Researcher: The site centres on a tryptophan in a strand of the target, an SDR family NAD(P)-dependent oxidoreductase from Gammaproteobacteria.

The target sequence is: MKMDSLSNKVVWITGASSGLGKALAQECASKGAQVVLSARRFEALENVRISLKEPDQHISIVMDITDEAQVRHAYDQVLAEKGRVDWLINNAGLSQRALIADTTMQTERA

The starting minibinder, which receives the substitutions, is: MSEEEEEKELEKELNIQFSKGKTPVIFLVGPDVGVTVEDLIEFMEEFDETPDEDERKKILKKFIKKILKKRRERKR

This is the structural model for those sequences.
Amino acid sequence: MKMDSLSNKVVWITGASSGLGKALAQECASKGAQVVLSARRFEALENVRISLKEPDQHISIVMDITDEAQVRHAYDQVLAEKGRVDWLINNAGLSQRALIADTTMQTERA
Amino acid sequence: MSEEEEEKELEKELNIQFSKGKTPVIFLVGPDVGVTVEDLIEFMEEFDETPDEDERKKILKKFIKKILKKRRERKR
């Protein structure tokens, strides 16, 4: 298994408190990524974050993915705290074009 | 339905988007999309190691075919 393959990457995972999202967060962290964990319930996210390798490298951001204003606010917070988003894994269920559009619009200033 | 049509439908379902300077997005719909953690990590690793957009398109196509093969082996 290749260690540190995601070093220096910020990976934002929605639906991160259980299932595939939790497992992906654990694997990304094991490979050196900084993980942004999002879901609706803070305590569930924190339980995941403390289980990750180097928990202080990761952050939990509560967000309702169906609410565009919350998504935009969360994105601004991620940029303020981590400086970048390299991967967005939208695992929270319903397709939300606003989340995808917000992340692409933020990168246009390059 | 032909293999090409299945590939295009899965690509739309996953809605994976990338272009120069933009954050790649993997859009997983529902718990039974047929993607394992290992598949996702391998894709992310290969994608990140390859900056050329034409090569990235090939990596995406390979990933889509892999997922379709797994769905067929799972029998729905």
């Amino acid at each position: 298994m290749k260690m540190d393959s995601l070093s220096n990457k910020v990976v934002w995972i929605t639906g991160a408190s259980s299932g595939l999202g939790k497992a992906l967060a654990q694997e990304c962290a094991s490979k050196g990524a900084q993980v942004v964990l999002s879901a609706r319930r803070f305590e569930a996210l924190e339980n995941v974050r403390i289980s990750l390798k180097e928990p202080d490298q990761h952050i939990s951001i509560v967000m309702d993915i169906t609410d565009e204003a919350q998504v935009r606010h969360a994105y601004d917070q991620v940029l303020a705290e981590k400086g970048r988003v390299d991967w967005l894994i939208n695992n929270a269920g319903l397709s939300q074009r606003a989340l995808i559009a917000d992340t692409t619009m933020q990168t246009e200033r390059a | 339905m032909s293999e090409e049509e299945e590939e295009k439908e899965l690509e739309k379902e996953l809605n994976i988007q990338f272009s120069k300077g933009k954050t790649p997005v993997i859009f997983l719909v529902g718990p039974d999309v047929g993607v394992t953690v290992e598949d996702l990590i391998e894709f992310m690793e290969e994608f990140d190691e390859t900056p050329d957009e034409d090569e990235r398109k090939k990596i995406l196509k390979k990933f889509i075919k892999k997922i379709l093969k797994k769905r067929r082996e799972r029998k729905r």

How does it sit?

Modeller: All structures and binding effects here are computed, not measured. The binder's strand pairs with the target strand bearing Trp87, while its second helix covers that ring and neighbouring target helices.

Researcher: How does the T23D, L40G variant fare against the start?

Modeller: About equally, by prediction. Asp23 gives up threonine's hydrogen bond to the backbone of target Val85 and sits near the like-charged Glu108. Gly40 loses target Leu24. New contacts from binder Phe27 and Val29 may compensate. The start remains the incumbent.

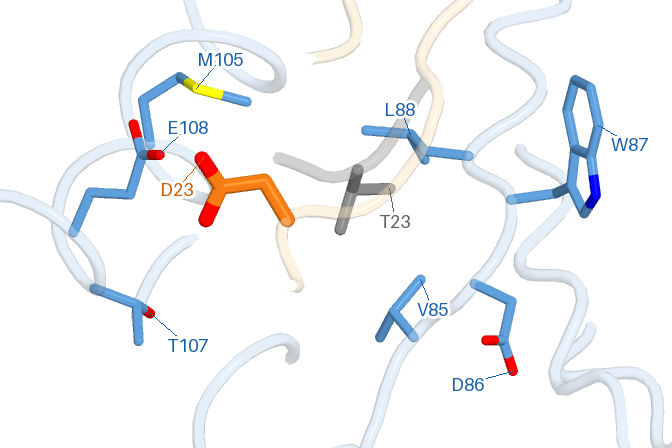
T23D near target Val85 and Glu108, with the old side chain gray, the new orange and target residues blue. Dashes in these pictures mark polar contacts in a single prediction; some don't hold up in repeat predictions, and the text doesn't count them.

Researcher: Does P24V with I26V favour binding?

Modeller: It greatly favours predicted binding and becomes the incumbent. Val24 adds backbone hydrogen bonds to target Asp86 and Leu88, and Val26 adds backbone pairing with Asn90. Valine suits strands and has the amide hydrogen that proline lacks, so better pairing is the likely reason, though the substitutions are not separated.

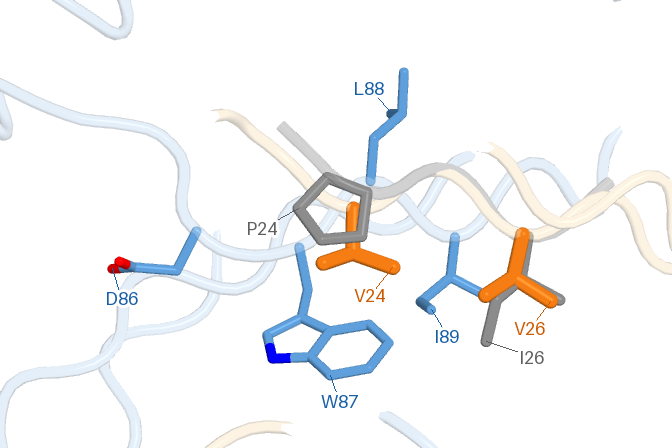
P24V and I26V beside target Asp86, Trp87, Leu88 and Ile89.

Researcher: Is the V26N, L28Y variant a stronger binder?

Modeller: No, it is predicted to be far weaker. The pose shifts, and both positions lose their backbone pairing and their contact with target Ile89. Asn26 meets target Ala101 instead, and Tyr28 meets Arg97. These side chains probably suit the hydrophobic strand face poorly.

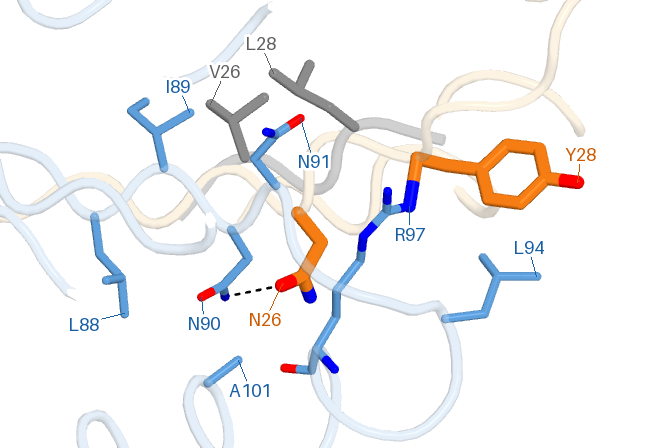
V26N and L28Y near target Ile89, Arg97 and Ala101.

Researcher: Is V26I with L28P neutral?

Modeller: No, it is computed to be very detrimental, and no reliable placement emerges. Proline could disrupt the backbone pairing Leu28 has with target Asn90, but without a dependable structure that is conjecture.

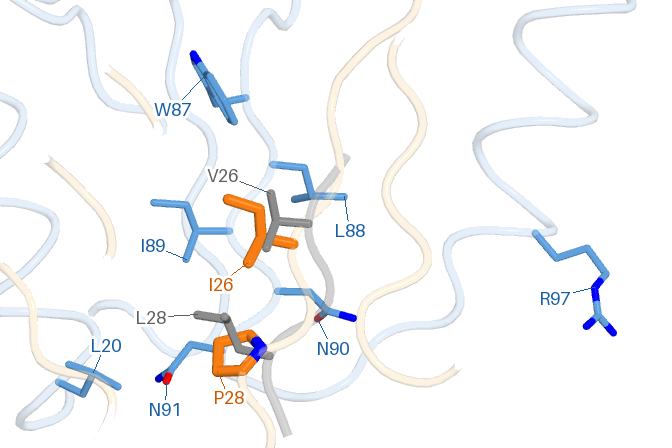
V26I and L28P with target Leu20, Ile89 and Asn90.

Researcher: Does E45T with F47V strengthen binding?

Modeller: No, predicted binding weakens. On the binder helix, Thr45 loses glutamate's hydrogen bond to target Ser5 and salt bridge with Lys31, while Val47 loses phenylalanine's contact with Trp87. Both replacements may be too short.

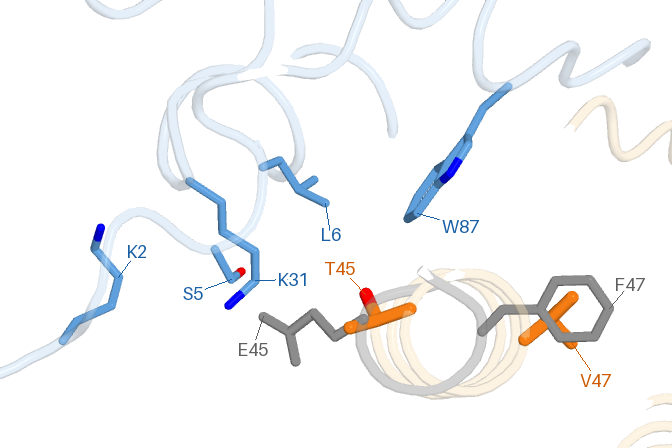
E45T and F47V with target Ser5, Lys31 and Trp87.

Researcher: How does V25Y with F27N fare?

Modeller: Better in the predictions, so it becomes the incumbent. Tyr25 keeps contact with target Leu88 and Ala101, trades Met105 for Asn90, and hydrogen-bonds to Arg97's backbone. Asn27 exchanges some of phenylalanine's packing for a hydrogen bond to target Asn90. This side of the strand seems to welcome polar groups, though either substitution could be responsible.

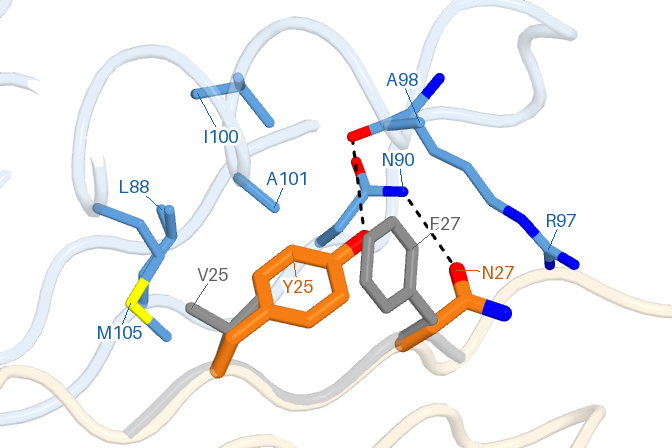
V25Y and F27N near target Leu88, Asn90, Arg97 and Ala101.

Researcher: Does M44I with D48S favour binding?

Modeller: It strongly disfavours modelled binding. Ile44 touches target Trp87 and Ile89 but loses methionine's reach to Leu6 and Val11. Ser48 only grazes Trp87, losing aspartate's hydrogen bond to it and contact with target Lys9. The binder strand loses packing too.

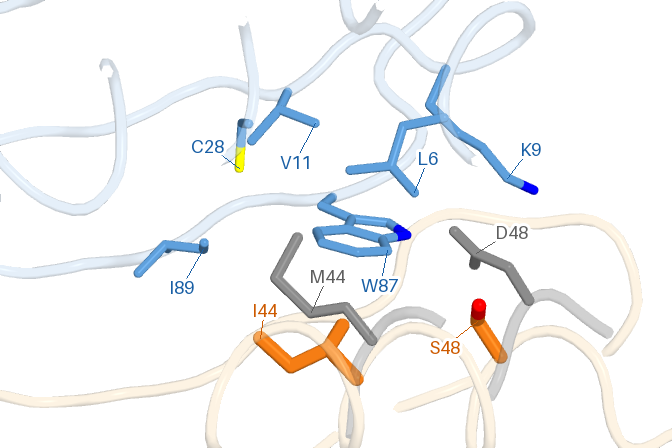
M44I and D48S with target Leu6, Lys9, Val11 and Trp87.

Researcher: Is I41V with M44R stronger?

Modeller: No, it is expected to bind far more weakly, and its position is uncertain. Ile41 lies against target Leu24, Glu27 and Cys28, and Met44 occupies a hydrophobic patch. Shortening one and charging the other plausibly undermines the helix's fit.

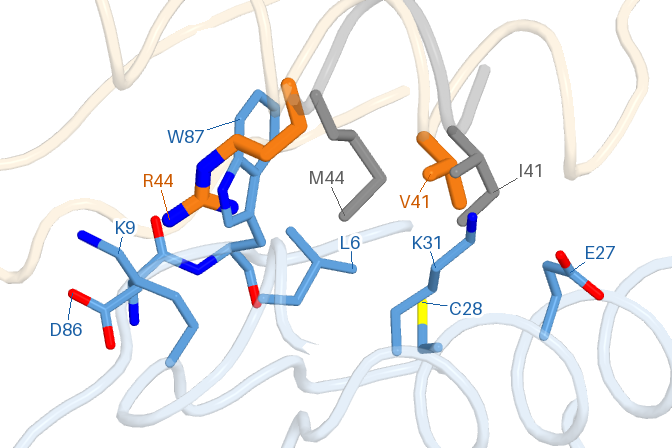
I41V and M44R laid onto the earlier design's pose, near target Leu6, Cys28 and Trp87.

Researcher: Is G21D with V24P neutral?

Modeller: No, the predicted harm is large. Binder position 21 has no stable contact either way. Pro24 retains backbone bonding with target Leu88 but loses it with Asp86, which fits a need for an amide hydrogen here, although Asp21 may contribute.

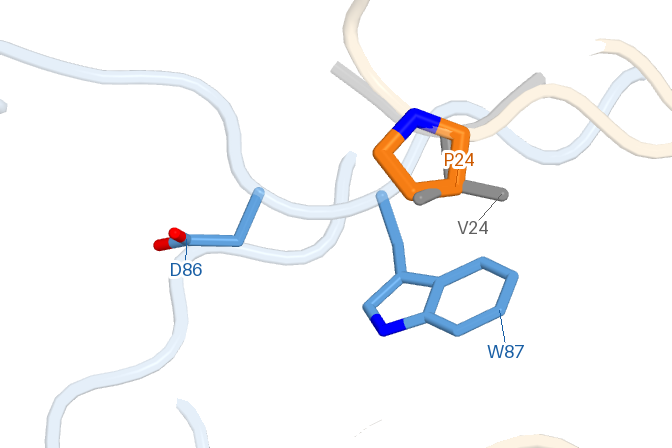
V24P beside target Asp86 and Trp87.

Researcher: Does V29G with D48T strengthen binding?

Modeller: No, computed binding weakens sharply. Val29 rests along the target's Asn90 to Gly93 stretch and bonds to Arg97 through its backbone; glycine merely brushes that loop. Thr48 still hydrogen-bonds to target Trp87 but leaves Lys9. Lost packing at both sites may explain it.

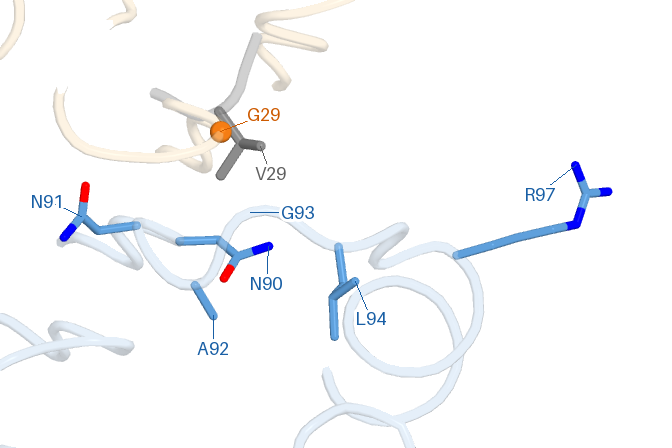
V29G beside the target loop from Asn90 to Gly93, and Arg97.

Researcher: How does E13K with F47P fare?

Modeller: Worse, by prediction. Binder position 13 stays off the interface, Pro47 loses target Trp87, and the pose moves. Proline removes an aromatic contact and may also distort the helix.

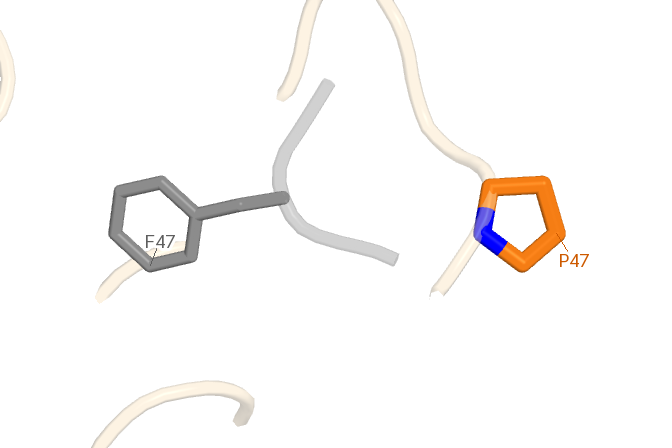
F47P, with the old binder laid onto the new pose and no target residue close enough to draw.

Researcher: Does L40V with D48Y favour binding?

Modeller: It disfavours predicted binding. Val40 still touches target Leu24, while Tyr48 keeps aspartate's contacts and adds target Leu6. The contacts do not explain the decline.

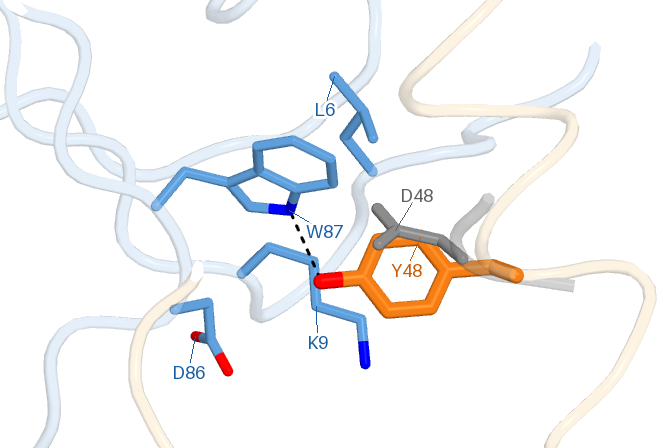
D48Y near target Leu6, Lys9 and Trp87.

Researcher: Is V24Y with L40M stronger?

Modeller: No, it is modelled as weaker. Tyr24 preserves the backbone pairing and the contact with target Trp87. Met40 extends to target Ile89, which binder Val26 loses, so the helix may be crowding the strand.

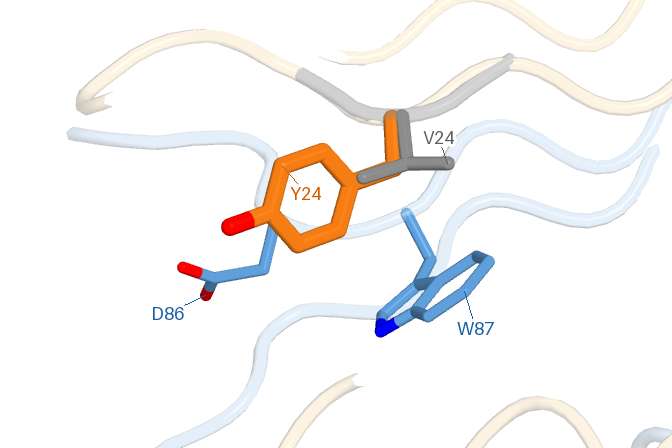
V24Y beside target Asp86 and Trp87.

Researcher: Is F47Y with D48E neutral?

Modeller: No, it is predicted to be detrimental. Glu48 gains a salt bridge with target Lys9 and keeps the hydrogen bond to Trp87, but neither new side chain lies against that ring. The bridge apparently cannot make up for this.

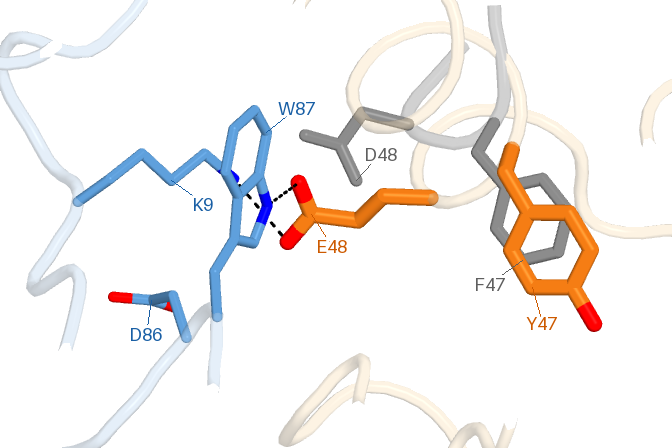
F47Y and D48E near target Lys9 and Trp87, with the old binder laid onto the new pose.

Researcher: Does V24T with F43Y strengthen binding?

Modeller: No, expected binding weakens. Both keep their contacts, so the cause is unclear. Each adds a hydroxyl beside target Trp87, where nonpolar groups may be preferable.

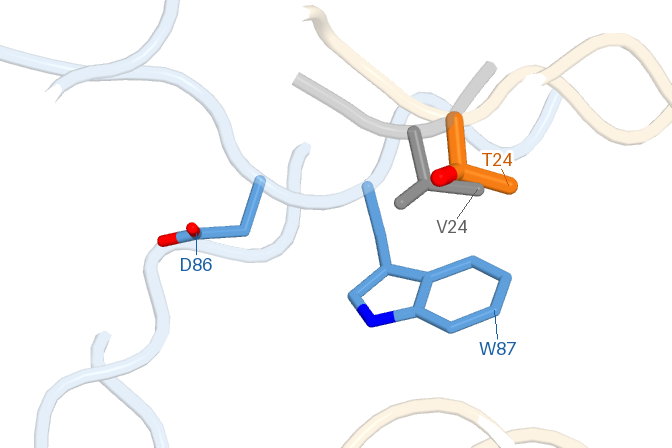
V24T beside target Asp86 and Trp87.

Researcher: How does I41K with E45R fare?

Modeller: Worse in the model. Lys41 forms a salt bridge with target Glu27 but loses Leu24 and Cys28 and approaches the like-charged Lys31. Arg45 loses glutamate's links to target Ser5 and Lys31. Positive charge seems ill suited near that lysine.

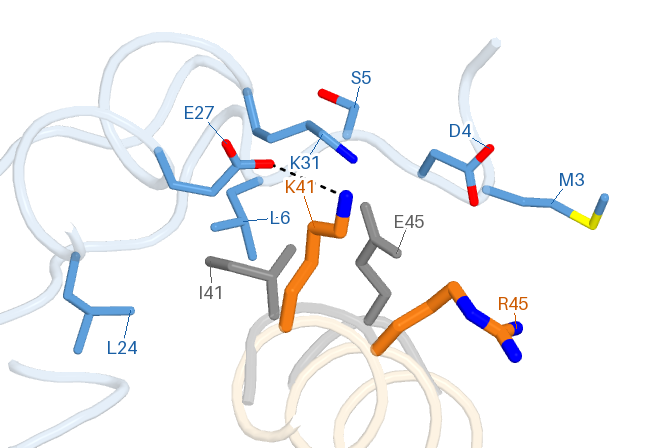
I41K and E45R with target Ser5, Leu24, Glu27 and Lys31.

Researcher: Does N27H with L28E favour binding?

Modeller: It disfavours computed binding. His27 touches target Ala101 but loses the hydrogen bond to Asn90. Glu28 gains a salt bridge with target Arg97 while giving up Leu20, Ile89 and backbone pairing with Asn90, probably a poor exchange.

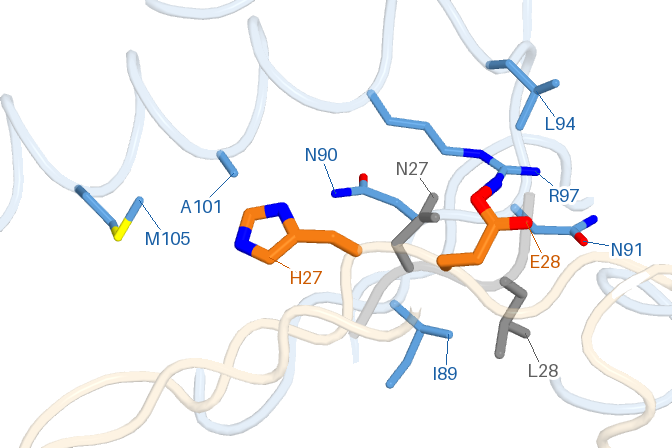
N27H and L28E near target Ile89, Asn90, Arg97 and Ala101.

Researcher: Is M44Y with D48E stronger?

Modeller: No, it is predicted to be much weaker. Glu48 keeps aspartate's contacts and again bridges to target Lys9. Tyr44, like isoleucine, touches target Trp87 and Ile89 but misses Leu6 and Val11, suggesting that methionine's flexible chain fits better.

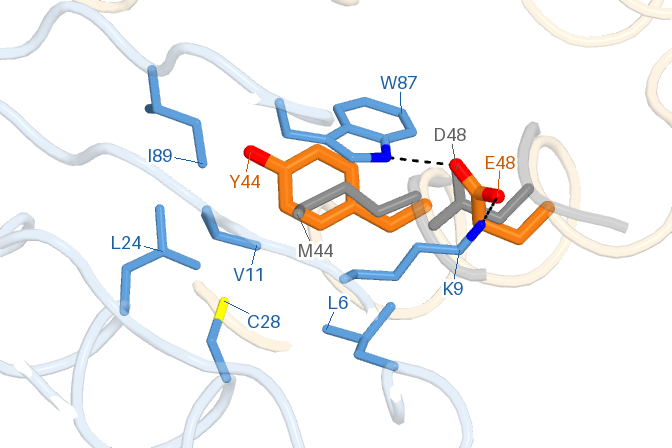
M44Y and D48E with target Leu6, Lys9, Val11 and Trp87.

Researcher: Is E13K with F43R neutral?

Modeller: No, the modelled loss is large. Lys13 has no lasting target contact. Arg43 only skims target Trp87, where phenylalanine sits against it, and binder Asp48 loses packing there too. Poorer cover of the ring is the likely cause.

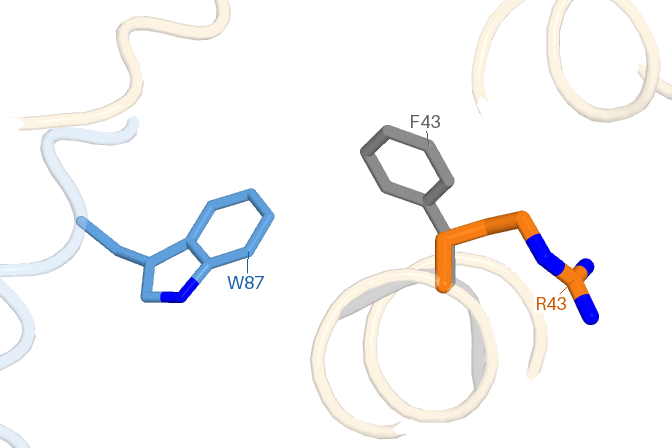
F43R beside target Trp87.

Researcher: Which design is best overall?

Modeller: The one carrying P24V, I26V, V25Y and F27N. It is predicted to bind far better than the start, with a confidently modelled interface.

Its sequence is: MSEEEEEKELEKELNIQFSKGKTVYVNLVGPDVGVTVEDLIEFMEEFDETPDEDERKKILKKFIKKILKKRRERKR

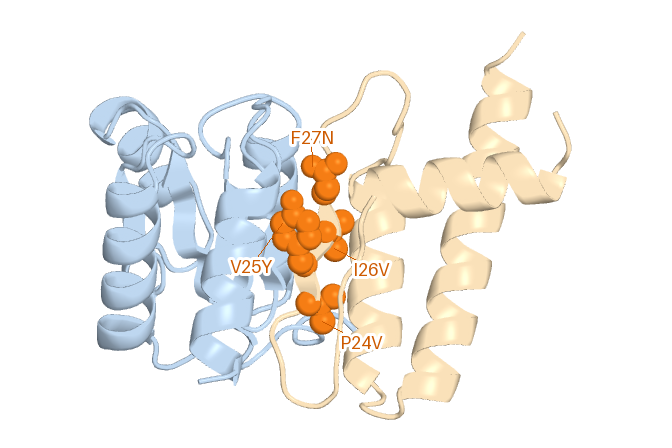
The final complex, with the target pale blue, the binder pale orange and side chains that differ from the start as orange spheres.

Researcher: What does this target want from a binder?

Modeller: With the caveat that substitutions come in pairs, the predictions favour a strand paired with target Asp86, Leu88 and Asn90. That means valines at binder positions 24 and 26 against target Trp87, Leu28 reaching target Leu20 and Ile89, and Val29 along the following loop. On the other face, they favour binder Tyr25 and Asn27, which hydrogen-bond to target Arg97 and Asn90.

On the binder helix, they favour nonpolar Phe43, Met44 and Phe47 around target Trp87, Ile41 against target Leu24 and Cys28, and acidic Glu45 and Asp48 near target Lys31 and Lys9. They disfavour proline in the pairing segment or helix, shortened contact residues, and charges in place of hydrophobic packing, even when a salt bridge results.